# Side-chain replacements in a minibinder for a YokE-like PH domain protein

Target, a YokE-like PH domain-containing protein from Enterococcaceae: MNEAFKLENIVAYAESNQLVLVDNGNILYGQIDAKFWKYALFSGFAAFDIKHLLLVVNSDRLTMVGVTITGAFSDSIVHIPTDVVQSFQFKKGLMQSTISFVANSEKYIIKIPNVIAVARWQKGNIKYLLDQQFFCLM

Starting minibinder, 64 residues: NLYLLLSETFMSSDFYERADIIAQNLKKIYVEIVGGPDAAARFERMADEAFDEFIDKVGEKYFP

The site includes the target's N-terminus, strand residues such as Q31, Q96 and K111, and loops around I69, L94–M95 and V115–R120. The binder meets it with three helices and a short tail. All structures and binding effects here are computed estimates that experiments would have to confirm.

Each mutant is made from and compared with the template, the best design so far. Replacements always refer to the binder.

## F51R

Can arginine stand in for a phenylalanine in helix 3?

Prediction: F51R is tolerated, and the template stays. Like phenylalanine, arginine rests against target M95 and V115. It adds a hydrogen bond to the backbone of target L94 but brings positive charge near target K123, which loses its salt bridge to binder D48. These effects may cancel.

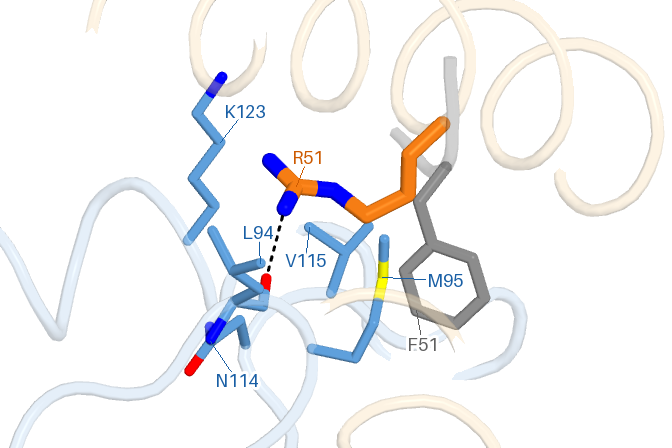
F51R beside target L94, M95, V115 and K123, with the old side chain gray, the new one orange and target residues blue. Each close-up shows one of several predicted models, with close polar atoms joined by dashes; the description keeps to bonds found in a majority of the models.

## Y3M

What happens when methionine replaces the tyrosine early in helix 1?

Prediction: The mutant scores level with the template and is not kept. Tyrosine lies against target M1, whereas methionine finds no lasting partner, suggesting that this contact contributes little.

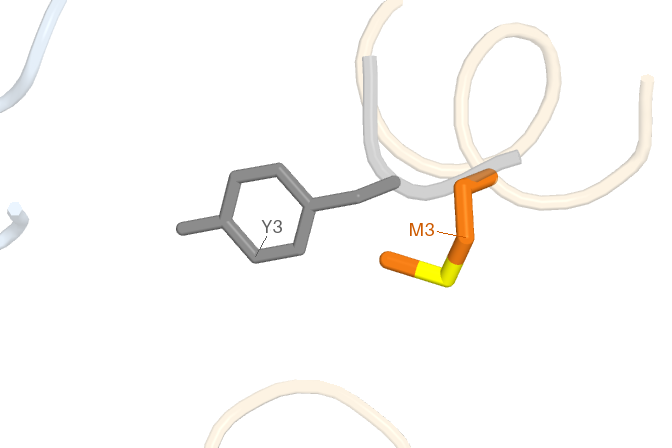
Y3M, with the old binder laid onto the new pose and no target residue close enough to draw.

## F51M

How does methionine fare at position 51?

Prediction: It is tolerated without gain, leaving the template unchanged. The flexible side chain keeps the contact with target M95 but gives up target V115. An aromatic ring appears dispensable here.

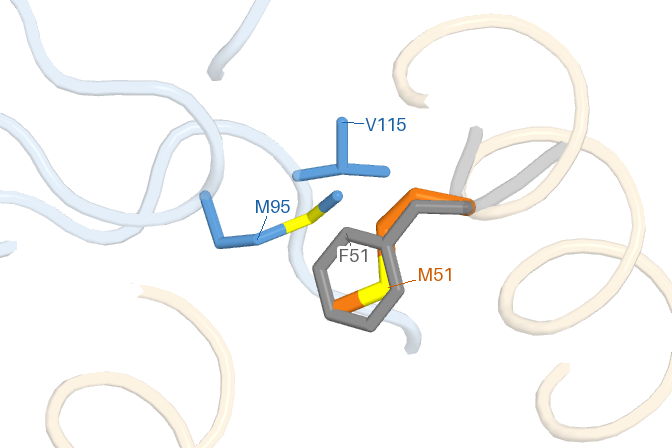
F51M beside target M95 and V115.

## S7Q

What does a longer polar side chain do at position 7 of helix 1?

Prediction: S7Q is predicted to be advantageous and becomes the template. Serine has no steady partner, while glutamine hydrogen-bonds to target N2 and the backbone of target I69. Its extra length probably brings the amide within reach of both.

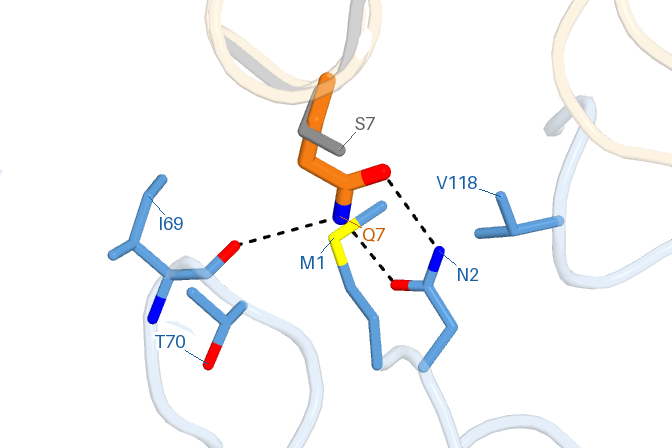
S7Q beside target M1, N2, I69 and T70.

## D20F, K27F, E44D and D52F

What follows from introducing three phenylalanines and shortening one acid across helices 2 and 3?

Prediction: The mutant scores far below the template and is discarded. In the template, binder D20 hydrogen-bonds to the target's L94–Q96 backbone, binder K27 and E44 touch target L94, and binder D52 pairs with target K123. Phenylalanine can supply neither those hydrogen bonds nor that salt bridge. However, the mutant cannot be placed reliably on the target, so its contacts are unknown and no single replacement can be blamed.

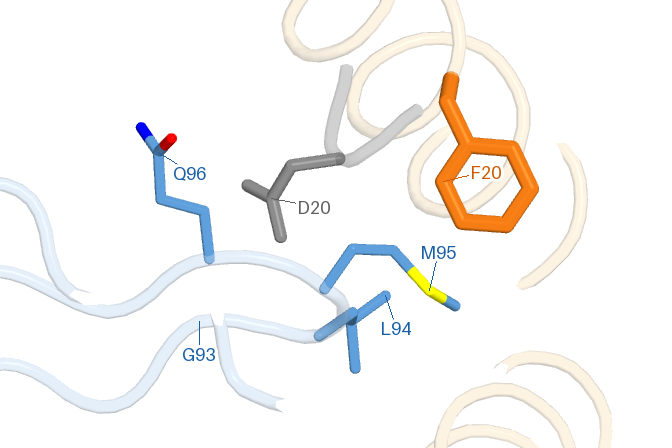
D20F near target G93–Q96, with the mutant laid onto the earlier design's pose.

## L4Q, Y16H, D20I and E44G

How do these four replacements, spread over all three helices, act together?

Prediction: The combination underperforms in silico and is dropped. Isoleucine at 20 touches target M95 and Q96 but cannot make aspartate's backbone hydrogen bonds. Histidine at 16 keeps target P113 and trades target Q96 for a hydrogen bond to the target's V115 backbone. Glycine at 44 largely lets go of target L94 and may loosen its helix, while position 4 stays peripheral. Their separate effects cannot be untangled.

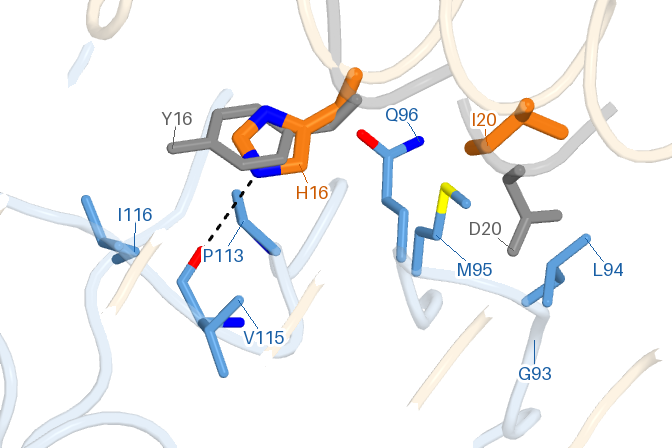
Y16H and D20I beside target G93–Q96, P113 and V115.

## A23Y

What is the effect of tyrosine in place of a helix 2 alanine?

Prediction: A23Y is predicted to be damaging, so alanine stays. Both residues contact target L94 and M95, but with tyrosine, binder D20 loses its hydrogen bond to the target's Q96 backbone and binder K27 loses target L94. The ring probably crowds a close fit.

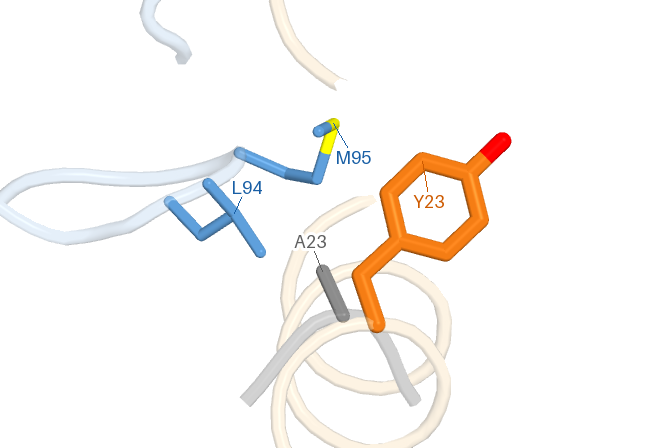
A23Y beside target L94 and M95.

## S12A

Does the serine hydroxyl in the loop after helix 1 matter?

Prediction: S12A is tolerated but brings no advantage and is not adopted. Serine and alanine both merely graze target Q31, so the hydroxyl seems to do little.

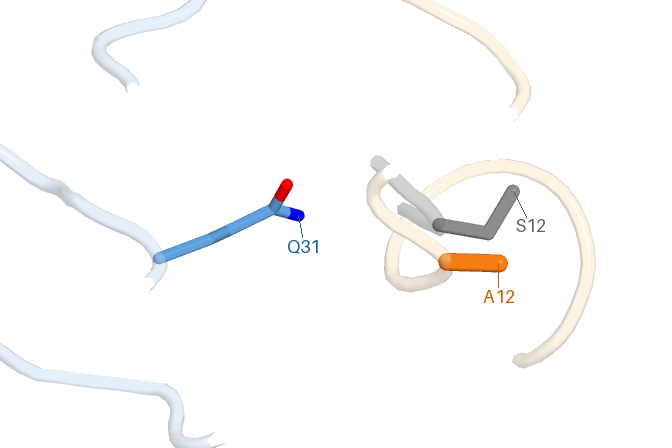
S12A beside target Q31.

## D20L

What happens when leucine replaces the aspartate in helix 2?

Prediction: The mutant scores about the same as the template, which is retained. Leucine gives up the hydrogen bonds to the target's L94–Q96 backbone and leans on target L94. Meanwhile, binder Y16 and D48 gain hydrogen bonds to the backbones of target V115 and M95, respectively. These and the nonpolar contact may offset the loss.

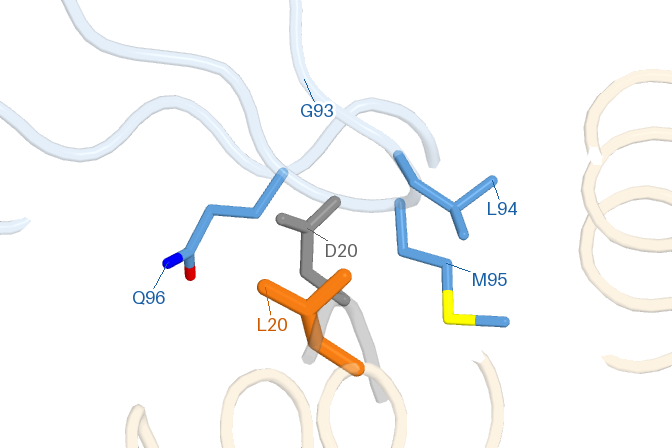
D20L beside target G93–Q96.

## L4E

How is a negative charge received at position 4 of helix 1?

Prediction: L4E makes no clear difference and is set aside. Leucine only brushes target M1 and T70, and glutamate has no consistent contact, as expected at the edge of an interface.

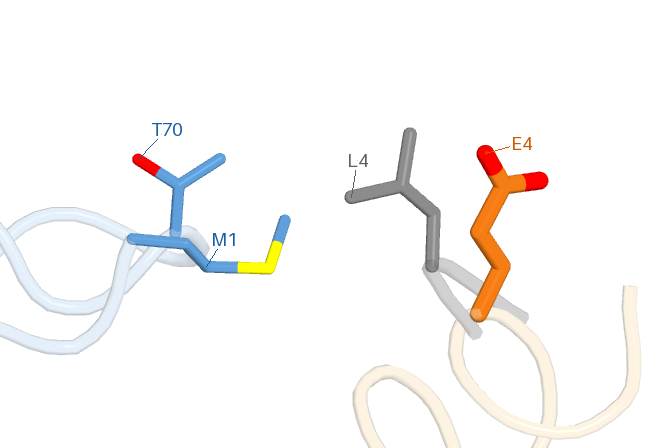
L4E near target M1 and T70.

## D20E

What does lengthening the acid at position 20 by one carbon do?

Prediction: D20E outperforms the template in silico and takes its place. Glutamate preserves the hydrogen bonds to the target's L94–Q96 backbone and now nestles against target G93 and L94 rather than M95. Binder Y16 also gains a hydrogen bond to the target's V115 backbone. The longer linker may let the carboxylate meet the loop's NH groups more comfortably.

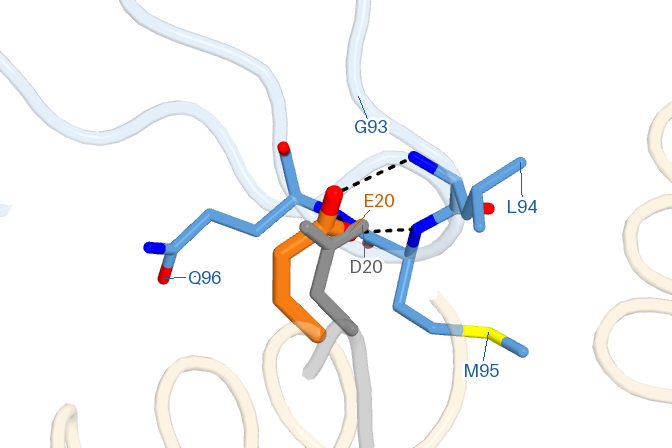
D20E beside target G93–Q96.

## I55P

How does proline behave within helix 3?

Prediction: I55P scores below the template and is rejected. Isoleucine covers target V115, I116 and A117, whereas proline touches target V115 and R120. Binder M11 also loses target I116 and V118. Poorer nonpolar coverage and proline's tendency to kink helices are both plausible causes.

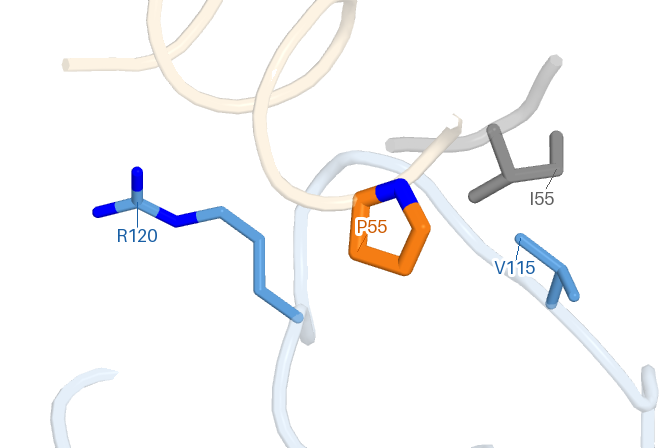
I55P beside target V115 and R120, with the old binder laid onto the new pose.

## E17D

What does shortening the acid at position 17 of helix 2 do?

Prediction: E17D is predicted to be advantageous and is carried forward. In the current template, glutamate sits near the like charge of target D33. Aspartate instead hydrogen-bonds to target Q96 and lies against target K111, forming a salt bridge. The shorter side chain seems to exchange repulsion for attraction.

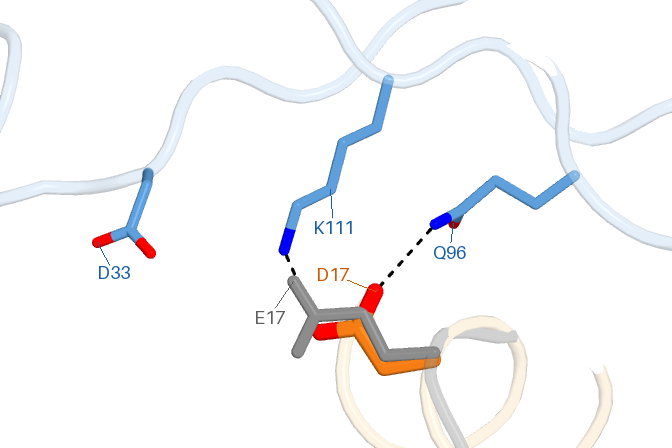
E17D beside target D33, Q96 and K111.

## Y3E, Y16F, F51Y and D56S

What results from swapping two aromatic residues while adding one acid and removing another?

Prediction: This mutant outperforms the template in silico, and all four replacements are kept. Phenylalanine at 16 retains target P113 and touches target Q31 instead of Q96, losing the hydrogen bond to the target's V115 backbone. Glutamate at 3 still meets target M1, and tyrosine at 51 still meets target M95 and V115. Serine at 56 gives up the salt bridge and hydrogen bond with target R120.

Elsewhere, binder Q7, D52 and P64 gain contacts with target M1, V115 and K6, respectively. The contacts do not clearly explain the gain, and the credit belongs to the group.

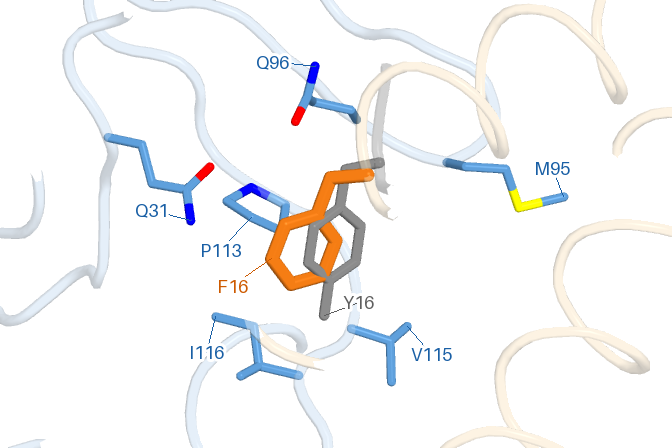
Y16F beside target Q31, Q96, P113 and V115.

## E20Y

How does an aromatic ring fare at position 20?

Prediction: E20Y is predicted to be severely damaging, so glutamate remains. Tyrosine touches only target Q96, and the hydrogen bonds to the target's L94–Q96 backbone disappear. Binder D17 also loses its hydrogen bond to target Q96, and binder A19 loses target M95. Since leucine is tolerated in an earlier template, bulk probably matters alongside the missing bonds.

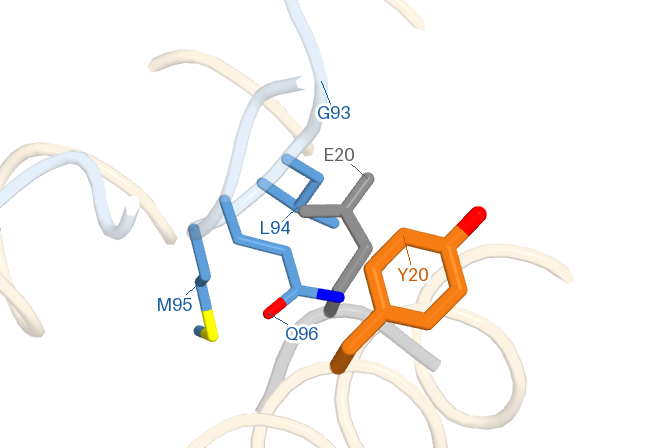
E20Y beside target G93–Q96.

## L4Y

What does a larger side chain do at position 4?

Prediction: L4Y is tolerated, scoring alongside the template without replacing it. Tyrosine makes fuller contact with target M1 than leucine does, but covering this terminal residue again appears to count for little.

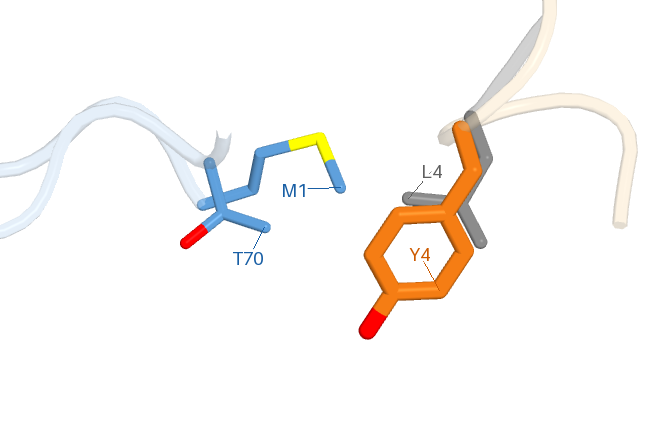
L4Y near target M1 and T70.

## F16I

Can a branched aliphatic residue substitute for the ring at position 16?

Prediction: The mutant scores far below the template and is discarded. Isoleucine keeps target P113 but contacts target Q96 instead of Q31. That shift alone hardly explains so large a drop, since tyrosine also touches those two residues in earlier templates. A flat ring may fit against the proline better than a branched chain.

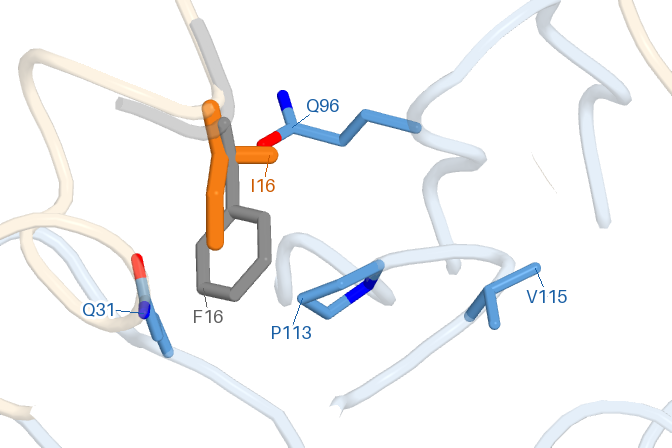
F16I beside target Q31, Q96, P113 and V115.

## E20R

What follows from reversing the charge at position 20?

Prediction: E20R underperforms heavily in silico and is not kept. Arginine only skims target L94–Q96, and binder M11, F16 and A19 lose target I116, Q31 and M95, respectively. Arginine is a bulky hydrogen-bond donor, so it is probably ill suited to the backbone NH groups that glutamate can engage.

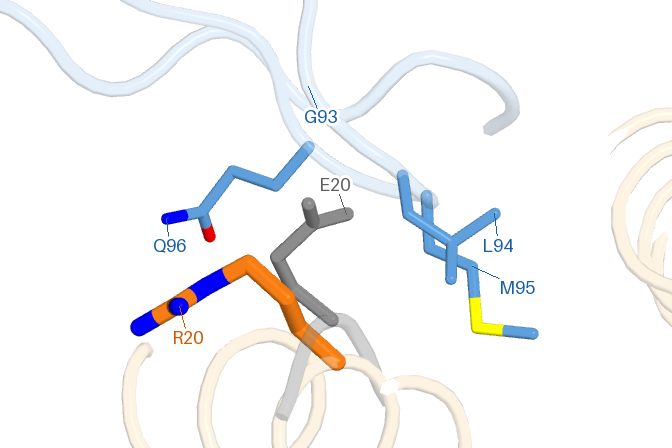
E20R beside target G93–Q96.

## Q7R

How does arginine compare with glutamine at position 7?

Prediction: Q7R scores below the template, so glutamine stays. Arginine retains the hydrogen bonds to target N2 and the target's I69 backbone, and lies against target I69 and T70 instead of M1. The contacts leave the decline unexplained, though confining a large charged group could be costly.

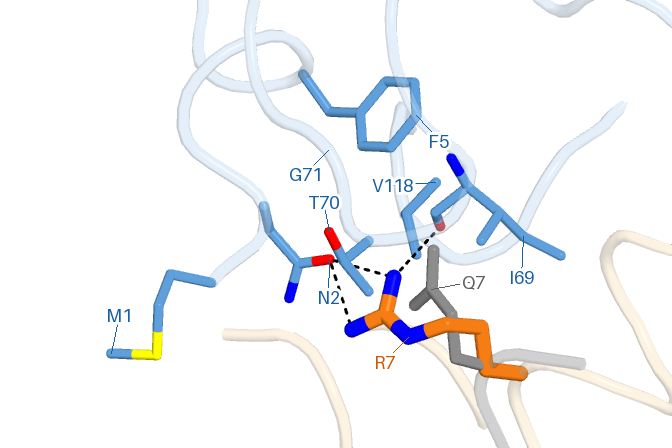
Q7R beside target M1, N2, I69 and T70.

## The resulting design

The best design overall carries Y3E, S7Q, Y16F, E17D, D20E, F51Y and D56S. It scores far above the starting binder in silico, and its interface is predicted with confidence.

Final sequence: NLELLLQETFMSSDFFDRAEIIAQNLKKIYVEIVGGPDAAARFERMADEAYDEFISKVGEKYFP

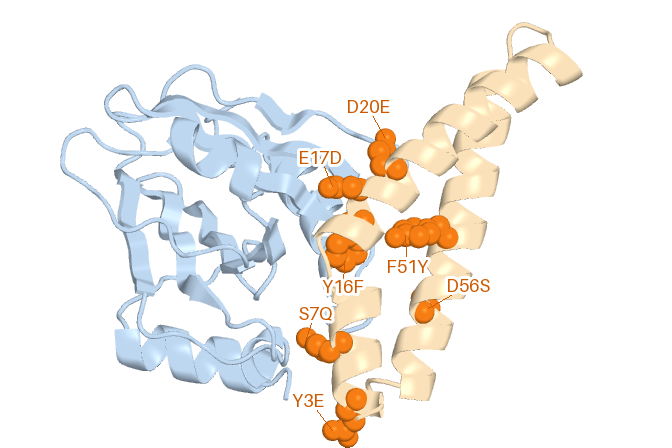
The whole final complex, with the target pale blue, the binder pale orange and side chains that differ from the start as orange spheres.

## What this target wants from a binder

The predictions favor well-sized polar side chains at three binder positions: glutamine at 7 for target N2 and the I69 backbone, aspartate at 17 for target Q96 and K111, and glutamate at 20 for the target's L94–Q96 backbone.

They also favor an aromatic ring at 16 against target P113, a small residue at 23 beside target L94 and M95, and isoleucine at 55 over target V115–A117. In the final model, binder M11 and F63 add nonpolar contacts around target V118, and binder D48 and D52 pair with target K123, although none of these is tested alone. Binder positions 3, 4, 12 and 51 appear permissive.

The predictions argue most strongly against tyrosine or arginine at 20 and isoleucine at 16, and also against tyrosine at 23, proline at 55 and arginine at 7.